The target was a rhodanese-related sulfurtransferase, and the design set against it was a 65-residue minibinder.

Target sequence: MTNEQQIRRADRTRDGDPQNVPRPLEGEADRTVVETTWGEVQPMQVAAGVATVGELEVIELLDRGAALVDTRVPDSRSGVSLPGAVNIPHEDIVERRGELDPARTTIVFCNGPQCPQSPDAIRKLIDAGYPSSALAYYRGGLHDWATLGFPLAPVRPAS

Starting binder sequence: MKIVVETEIIPNGYIRIKAKKLDDDEYKELYIPLIYLSKKFSPIEVLIKFLENKGRKYDPNIILE

Structure prediction before any mutation:
């Protein structure tokens, strides 16, 4: 059990408290309570030219210097995200696209396969002319990442 | 529904998942090859189907497609 797991537990009171973010079972740090149905299932492919990636590809891409963007709004967050992620809510992504580097892969995610926020962000970026080949869709999102037991970190706003 | 999950990466390239529905008494185990953490599908969707099928006859070392 890592400090990120304890930080996750302590930080949930500042953001919303969405049911779709896995949380520790009270009194049992090694066990996680997971809600299985919480939204409309999103397509496997968001747009032409945008790769869909799983947890292994996320790790590999980050090792090669990819950026990681959490597109959740405050009501959809629980104070935790993936390590190294910067939060740019999907509603702001086009306005703030200057914070992205189209010469590097940007991995885009939200709460998971039933969360529309990262598909929305990707579609908006492409409609604004952002290169689709520079985007990767991590469909599993926070939900699958946390359920599978990968490390979490506090949410970091873009600066 | 709510489920309770515990995961462990084990030798030979698998993730062991112990899980139950919140209201159930006993955990069930499922093994997912690490390669399934690729872009093919959601491992969690496989787990949910496994729990909802009430112990269909699956080899624990073979994952639903």
């Amino acid at each position: 059990m890592t400090n990120e797991q304890q930080i996750r537990r302590a930080d949930r009171t500042r953001d919303g408290d969405p049911q779709n973010v896995p949380r520790p079972l009270e009194g049992e740090a090694d066990r996680t309570v997971v809600e299985t149905t919480w939204g409309e299932v999103q397509p496997m492919q968001v747009a032409a030219g945008v790769a869909t990636v799983g947890e292994l590809e996320v790790i590999e891409l980050l090792d090669r210097g990819a950026a990681l963007v959490d597109t959740r709004v405050p009501d959809s967050r629980s104070g935790v995200s993936l390590p190294g992620a910067v939060n740019i809510p999907h509603e702001d992504i086009v306005e703030r696209r200057g914070e992205l580097d189209p010469a590097r892969t940007t991995i885009v995610f939200c709460n998971g396969p039933q969360c529309p926020q990262s598909p929305d962000a990707i579609r908006k970026l492409i409609d604004a002319g952002y290169p689709s080949s520079a985007l990767a869709y991590y469909r599993g999102g926070l939900h699958d990442w946390a359920t599978l037991g990968f490390p979490l970190a506090p949410v970091r706003p873009a600066s | 529904m709510k489920i309770v999950v515990e995961t462990e990466i084990i030798p030979n390239g698998y993730i062991r998942i112990k899980a139950k529905k919140l209201d159930d008494d006993e955990y069930k185990e499922l093994y997912i090859p690490l390669i399934y953490l690729s872009k093919k599908f959601s491992p969690i969707e496989v787990l949910i189907k496994f729990l909802e099928n009430k112990g269909r006859k699956y080899d624990p070392n073979i994952i639903l497609e």

The site on the target comprised a strand (Thr32 to Val34) with its flanking loops, the stretch from Thr52 to Glu57, and a helix and loop running from His143 to Phe150. All structures and binding changes came from computational modelling, not from measurement. Each trial edited the baseline, meaning the best design so far, and was compared with it.

## Trial 1

The mutant combining I3N, K39S and S42T was classified as strongly affinity-reducing in the prediction. In the starting binder, Ile3 paired its backbone with target Val34 and packed against that residue and target Thr36. Binder Lys39 lay against target Thr52 and Val53, while binder Ser42 hydrogen-bonded to target Asp144. The variant could not be placed reliably, leaving the responsible edit unknown.

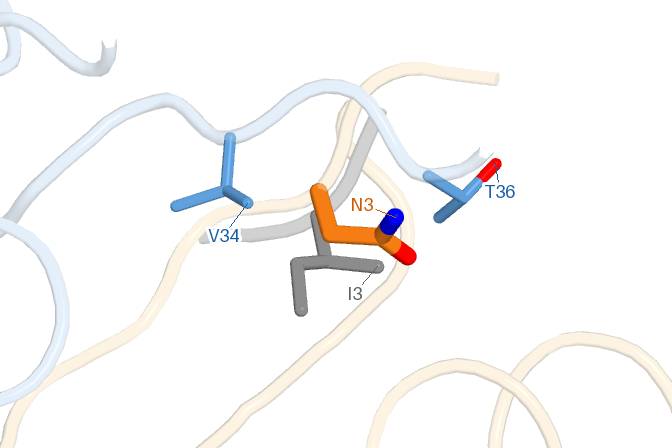
I3N with target Val34 and Thr36, showing the old side chain in gray, the new one in orange and target residues in blue. These views use one predicted model apiece and draw its polar contacts as dashes; only those that persist from model to model count as bonds in the text.

## Trial 2

Together, T7E, K18E and S38R were predicted to be unfavorable for binding. Binder Glu7 and Arg38 formed salt bridges with target Arg9 and Glu60, respectively, and K18E removed a positive charge near target Arg31. However, the hydrogen bond from binder Thr7 to the backbone of target Leu148 disappeared, as did the bridge between binder Lys2 and target Glu35. The new charge pairs apparently did not compensate.

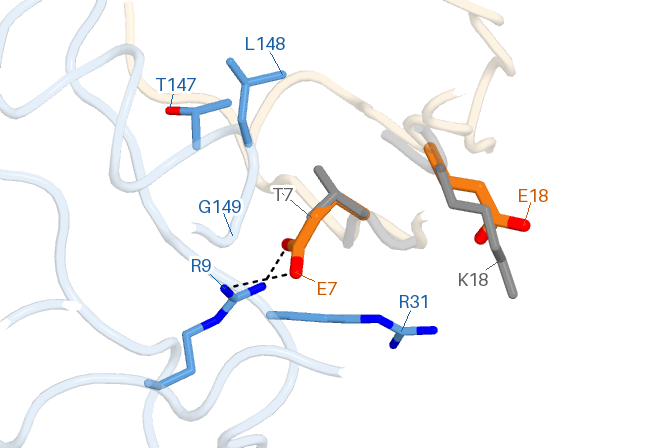
T7E and K18E with target Arg9, Arg31 and Leu148.

## Trial 3

For L37S with S42D, the prediction was much worse binding. Binder Leu37 had made backbone hydrogen bonds with target Glu55 and Leu56 and packed against target Leu56 and Phe150. No dependable pose emerged. Serine would supply little of that nonpolar contact, and aspartate at position 42 could repel target Asp144, so either edit may have contributed.

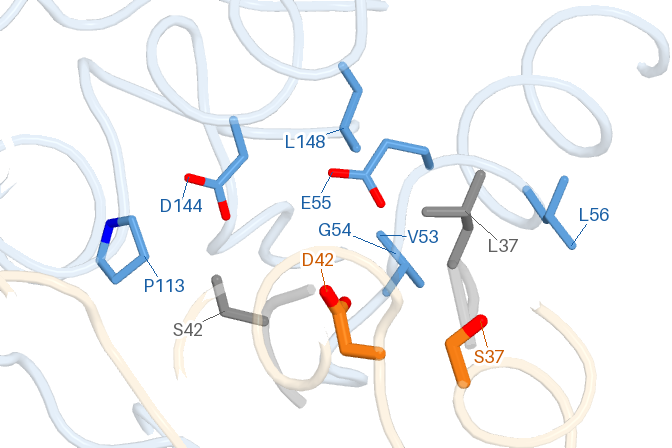
L37S and S42D, laid onto the earlier pose, with target Glu55, Leu56 and Asp144.

## Trial 4

The pairing of L34E and I48M was likely a setback, according to the model. Binder position 34 only grazed target Leu56 before and after, and Met48 rested on target Thr36 as Ile48 had. Binder Lys40 gained packing, while binder Lys2 came near the like-charged target Arg23. That repulsion may have mattered, but the edited residues' own contacts did not explain the decline.

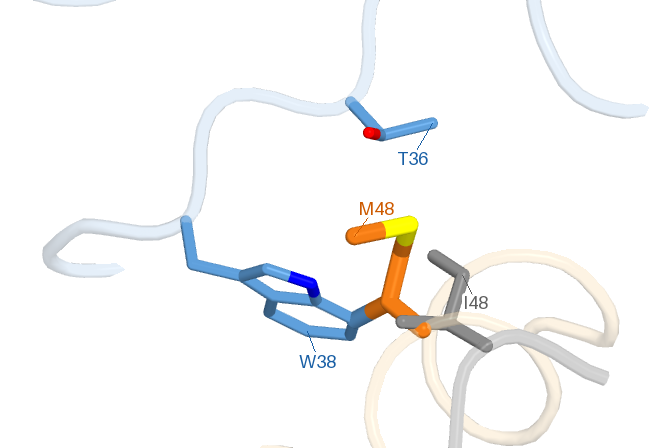
I48M with target Thr36 and Trp38.

## Trial 5

The K39E and K40M variant showed essentially unchanged predicted binding. Binder Glu39 gave up packing on target Thr52 and Val53 and made a backbone hydrogen bond to target Glu57, at the cost of bringing negative charges together. Binder Met40 settled against target Met44, Gln45 and Thr52, where lysine had made scant contact. Gains and losses may have cancelled, and the starting design remained the baseline.

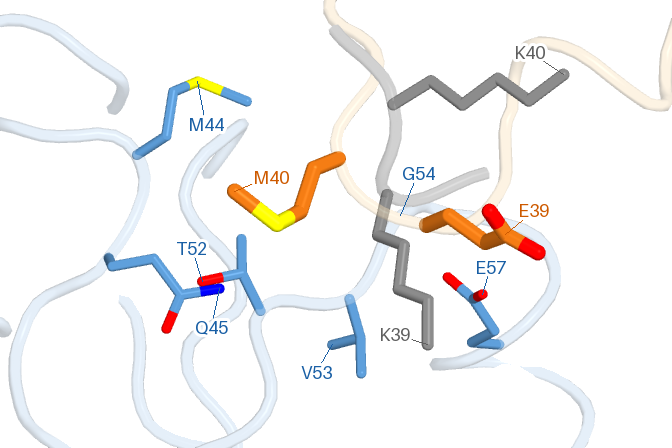
K39E and K40M with target Met44, Gln45, Thr52 and Glu57.

## Trial 6

The mutant carrying S38V and K39H was classified as affinity-enhancing by the model. Binder Val38 packed against target Leu56 and Glu57, giving nonpolar contact where serine had hardly reached the surface. Binder His39 kept the packing on target Thr52 and Val53 and hydrogen-bonded to target Glu57 through both backbone and side chain. A closer-fitting loop plausibly explained the gain, and both edits entered the baseline.

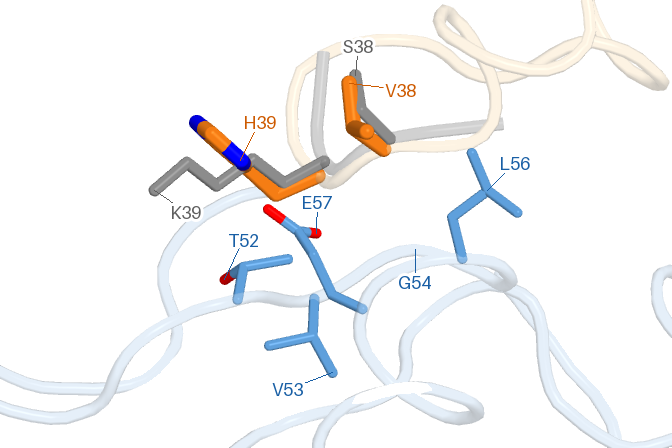
K39H and S38V with target Thr52, Val53, Leu56 and Glu57.

## Trial 7

Combining K2I and E6A was computed to be highly unfavorable for binding. The edits removed the salt bridges from binder Lys2 to target Glu35 and from binder Glu6 to target Arg31. The binder's first strand also slid by one residue, so that Ile2 paired with target Val34 and Val4 with target Thr32. Binder Met1 lost its backbone bonds to target Glu35 and Thr36. The costs of these changes could not be separated.

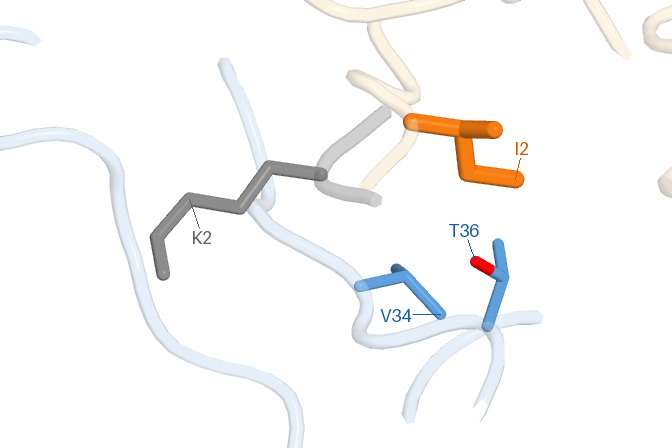
K2I with target Val34 and Thr36, with the old binder laid onto the new pose.

## Trial 8

For H39D with I48Q, the model pointed to worse binding. Binder Asp39 still packed on target Thr52 and Val53 but lost the hydrogen bonds to target Glu57, an unsuitable partner for another acid. Binder Gln48 barely reached target Thr36, and binder Ile44 shifted away from target Asp144 and Leu148. Both the loop and the helix therefore seemed less well seated.

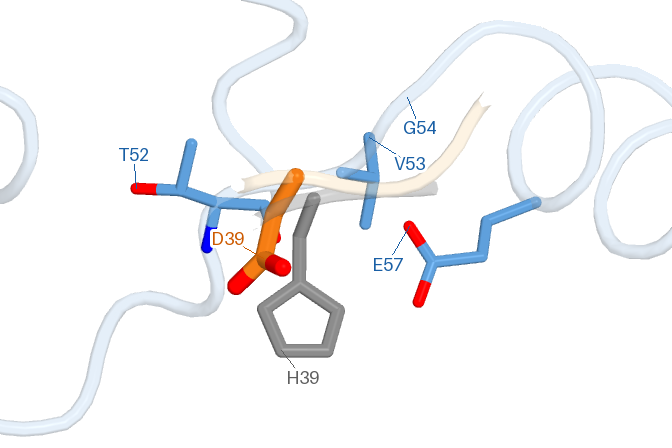
H39D with target Thr52, Val53 and Glu57.

## Trial 9

The combination of M1Q, I35S and H39F was likely a wash in modelled binding. Binder Gln1 preserved the backbone bonds to target Glu35 and Thr36, and position 35 remained marginal to the interface. Binder Phe39 kept the packing and the backbone bond to target Glu57 but lacked histidine's side-chain hydrogen bond, suggesting that this bond was dispensable. The baseline stayed unchanged.

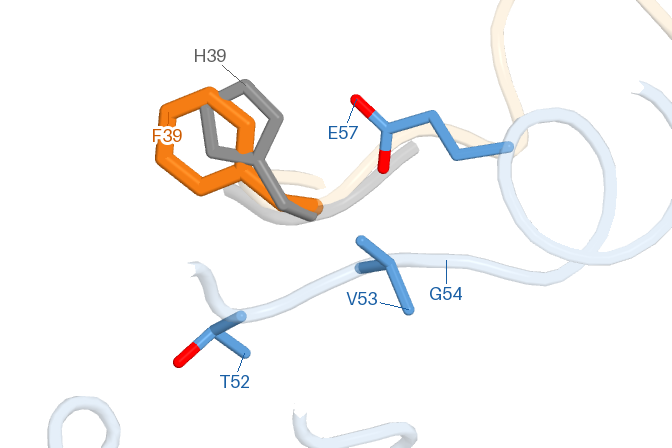
H39F with target Thr52, Val53 and Glu57.

## Trial 10

The K2Y, I3P and L34D variant showed greatly reduced predicted binding and had no credible pose. Binder Ile3 had paired with target Val34, and proline lacks the backbone NH used in such pairing. That was a plausible cause, although tyrosine also removed the charge that binder Lys2 offered target Glu35. Binder Leu34 had been peripheral.

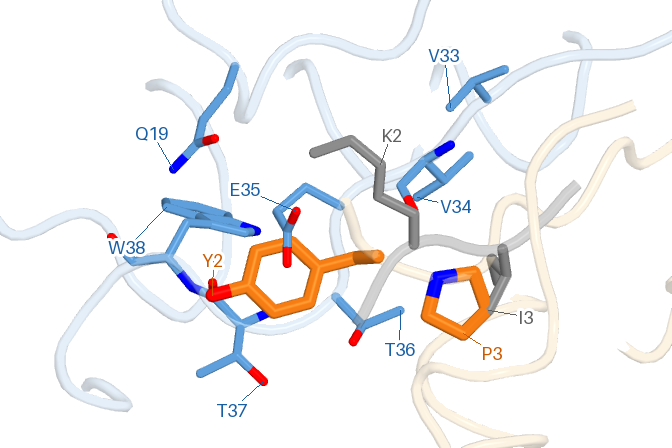
I3P and K2Y, laid onto the earlier pose, with target Val33, Val34 and Glu35.

## Trial 11

The mutant bearing V4T and E6D was classified computationally as affinity-reducing. Binder Thr4 lost valine's packing against target Arg31. Binder Asp6 touched that arginine but no longer formed a salt bridge, perhaps because aspartate is shorter than glutamate. Both conservative edits thus loosened contact with the same target residue.

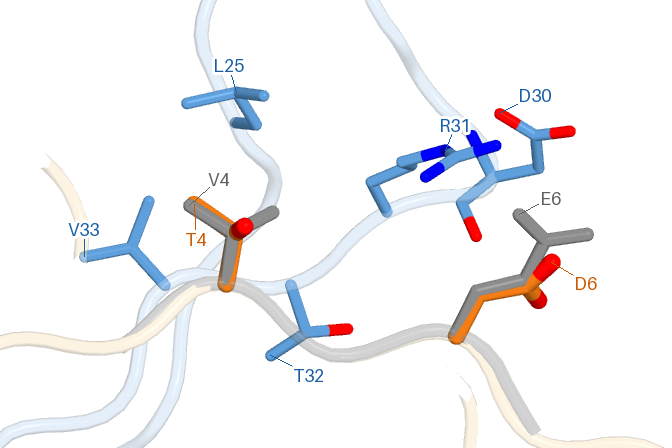
V4T and E6D with target Arg31 and Thr32.

## Trial 12

Together, I3H and L37M were modelled as unfavorable for binding. Binder His3 kept its backbone pairing with target Val34 but stopped packing against it. Binder Met37 retained leucine's contacts and also reached target Leu148. Elsewhere, hydrogen bonds were gained, but binder Met1 and His39 lost packing. The lost packing may have dominated, with neither edit clearly responsible.

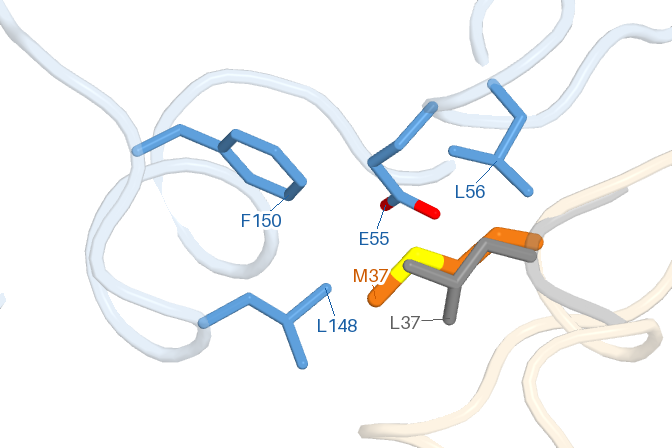
L37M with target Glu55, Leu56, Leu148 and Phe150.

## Trial 13

For T7Q with I15F, much worse binding was expected. Both new binder residues still packed against target Leu148, but Gln7 lacked threonine's hydrogen bond to that residue's backbone, and binder His39 lost its side-chain bond to target Glu57. As with Glu7 in trial 2, a longer side chain seemed poorly suited to position 7. The bulkier Phe15 may have added to the loss.

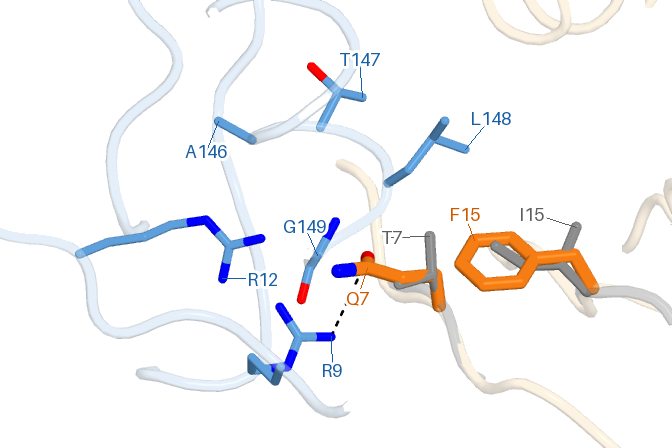
T7Q and I15F with target Leu148 and Gly149, with the old binder laid onto the new pose.

## Trial 14

The set of H39R, I44K and I48F was likely a major setback, by the model's estimate. Binder Ile44 had packed along the target helix around Thr147, binder Ile48 against target Thr36, and binder His39 against target Thr52, Val53 and Glu57. Placement of the variant was too uncertain to define new contacts. A buried lysine or a crowding phenylalanine could have disrupted the fit, as could the long arginine.

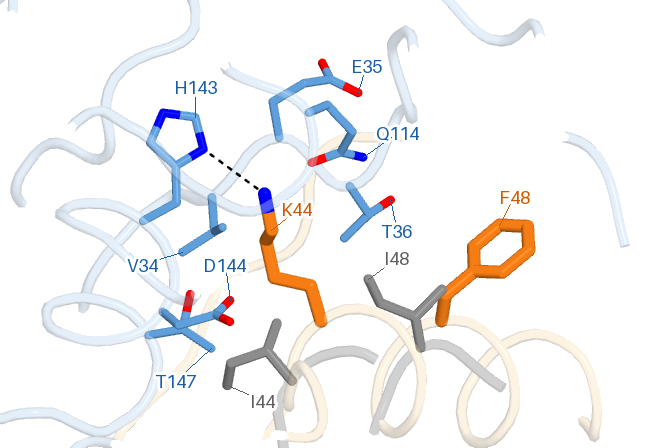
I44K and I48F with target Thr36, Asp144 and Thr147.

## Trial 15

The K2I, I35S and H39G variant showed improved predicted binding, and all three edits joined the baseline. Binder Ile2 paired with and packed against target Val34, repeating the strand shift of trial 7. Binder Ser35 made no stable contact, and binder Gly39 kept only the backbone bond to target Glu57.

Neither the shift nor the loss of the Lys2 salt bridge was therefore harmful in every setting. The contrast with trial 7 cast suspicion on E6A, although glycine's flexibility may instead have helped the loop accommodate the shifted pose.

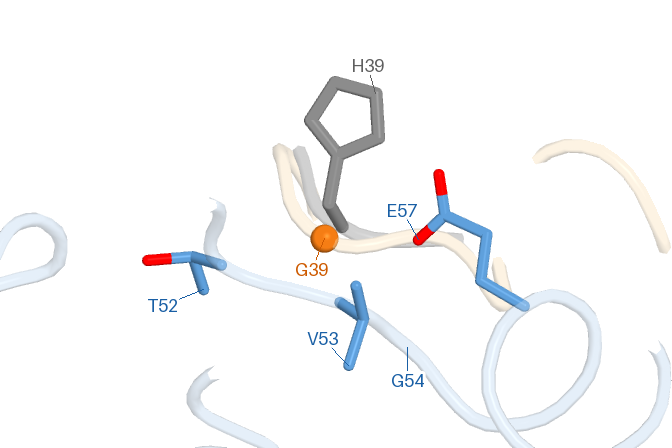
H39G with target Thr52, Val53 and Glu57.

## Trial 16

The mutant with V4N, I15F and L37H was classified as sharply affinity-reducing in the model, which found no convincing pose. Binder Val4 had paired with target Thr32, and asparagine favors strands less. Binder Ile15 had packed on target Leu148, and binder Leu37 on target Leu56 and Phe150, a nonpolar patch probably ill suited to histidine. Any of the edits could have contributed.

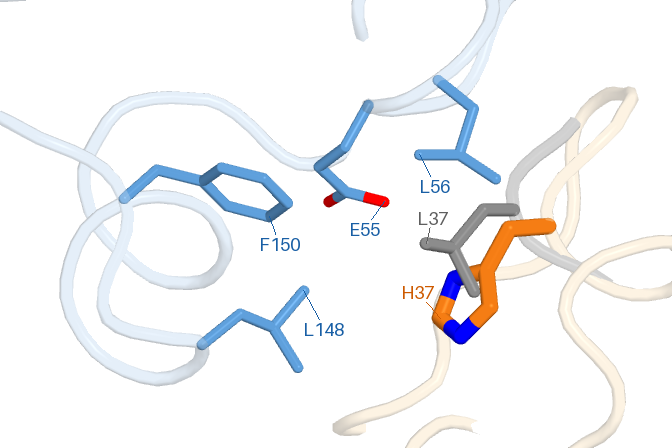
L37H with target Glu55, Leu56, Leu148 and Phe150.

## Trial 17

Combining M1F and I2S was predicted to be very unfavorable for binding. Binder Phe1 moved from methionine's place beside target Val33 and Glu35 to bond with and pack on target Thr36. Binder Ser2 hydrogen-bonded to target Glu35 but lost both pairing and packing with target Val34. The new polar contacts apparently could not replace that strand anchor.

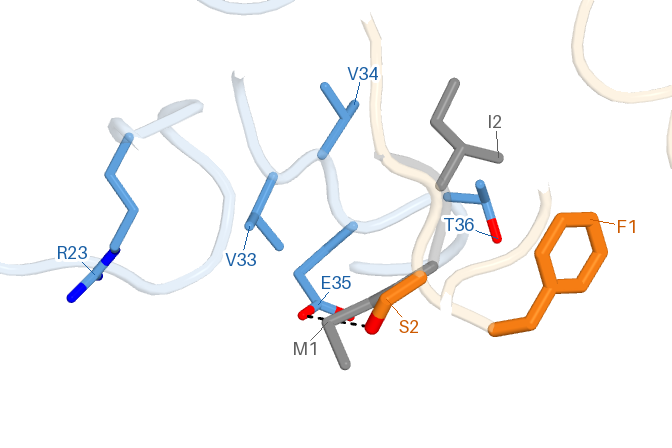
M1F and I2S with target Val33, Val34, Glu35 and Thr36.

## Trial 18

For L37V with K40R, the computed verdict was much worse binding. Binder Val37 lost contact with target Phe150, and its backbone bonded to target Gly54 instead of Glu55 and Leu56. Binder Arg40, like lysine, only brushed target Met44. The shorter side chain at position 37 was thus the likelier cause.

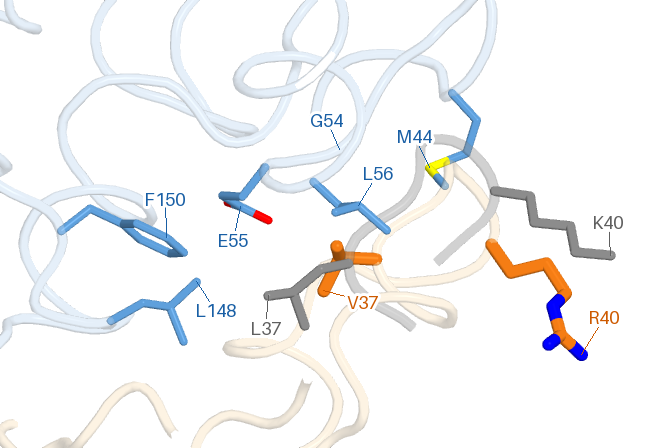
L37V and K40R with target Met44, Gly54, Leu56 and Phe150.

## The final design and the target's preferences

The best design came from trial 15 and differed from the start by K2I, I35S, S38V and K39G. Its predicted binding was far better than the starting design's, and its interface was modelled with confidence.

Final binder sequence: MIIVVETEIIPNGYIRIKAKKLDDDEYKELYIPLSYLVGKFSPIEVLIKFLENKGRKYDPNIILE

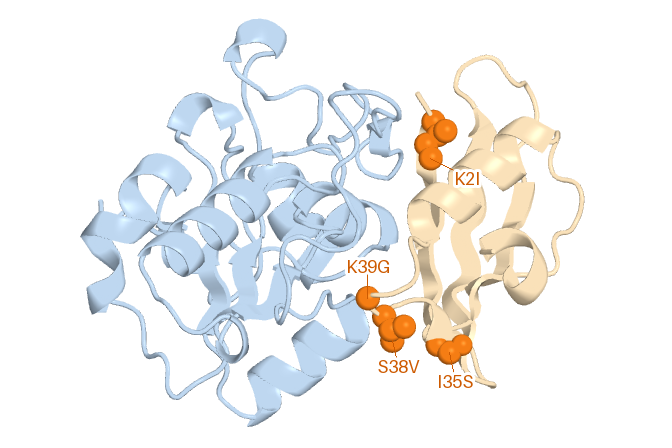
The final complex, with the target in pale blue, the binder in pale orange and side chains that differ from the start as orange spheres.

Because edits always came in groups, preferences at single positions remained inferences. The predictions favored a binder strand paired with target Thr32 and Val34, using branched nonpolar residues at positions 2 to 5. They also favored binder Thr7 for its bond to the backbone of target Leu148, binder Ile15 and Ile44 packed on that leucine, and binder Ile48 against target Thr36.

In the binder loop, the predictions favored Leu37, bonded through its backbone to target Glu55 and Leu56 and long enough to reach target Phe150, followed by a compact nonpolar Val38. At position 39, a backbone bond to target Glu57 appeared to matter more than the side chain, and glycine sufficed.

The predictions argued against proline or polar replacements in the pairing strand, shortening Glu6, longer residues at position 7, added bulk at 15, and short or polar residues at 37. They also disfavored variants that brought charged or polar side chains to positions 44 and 48, or traded backbone hydrogen bonds and close packing for new charge pairs.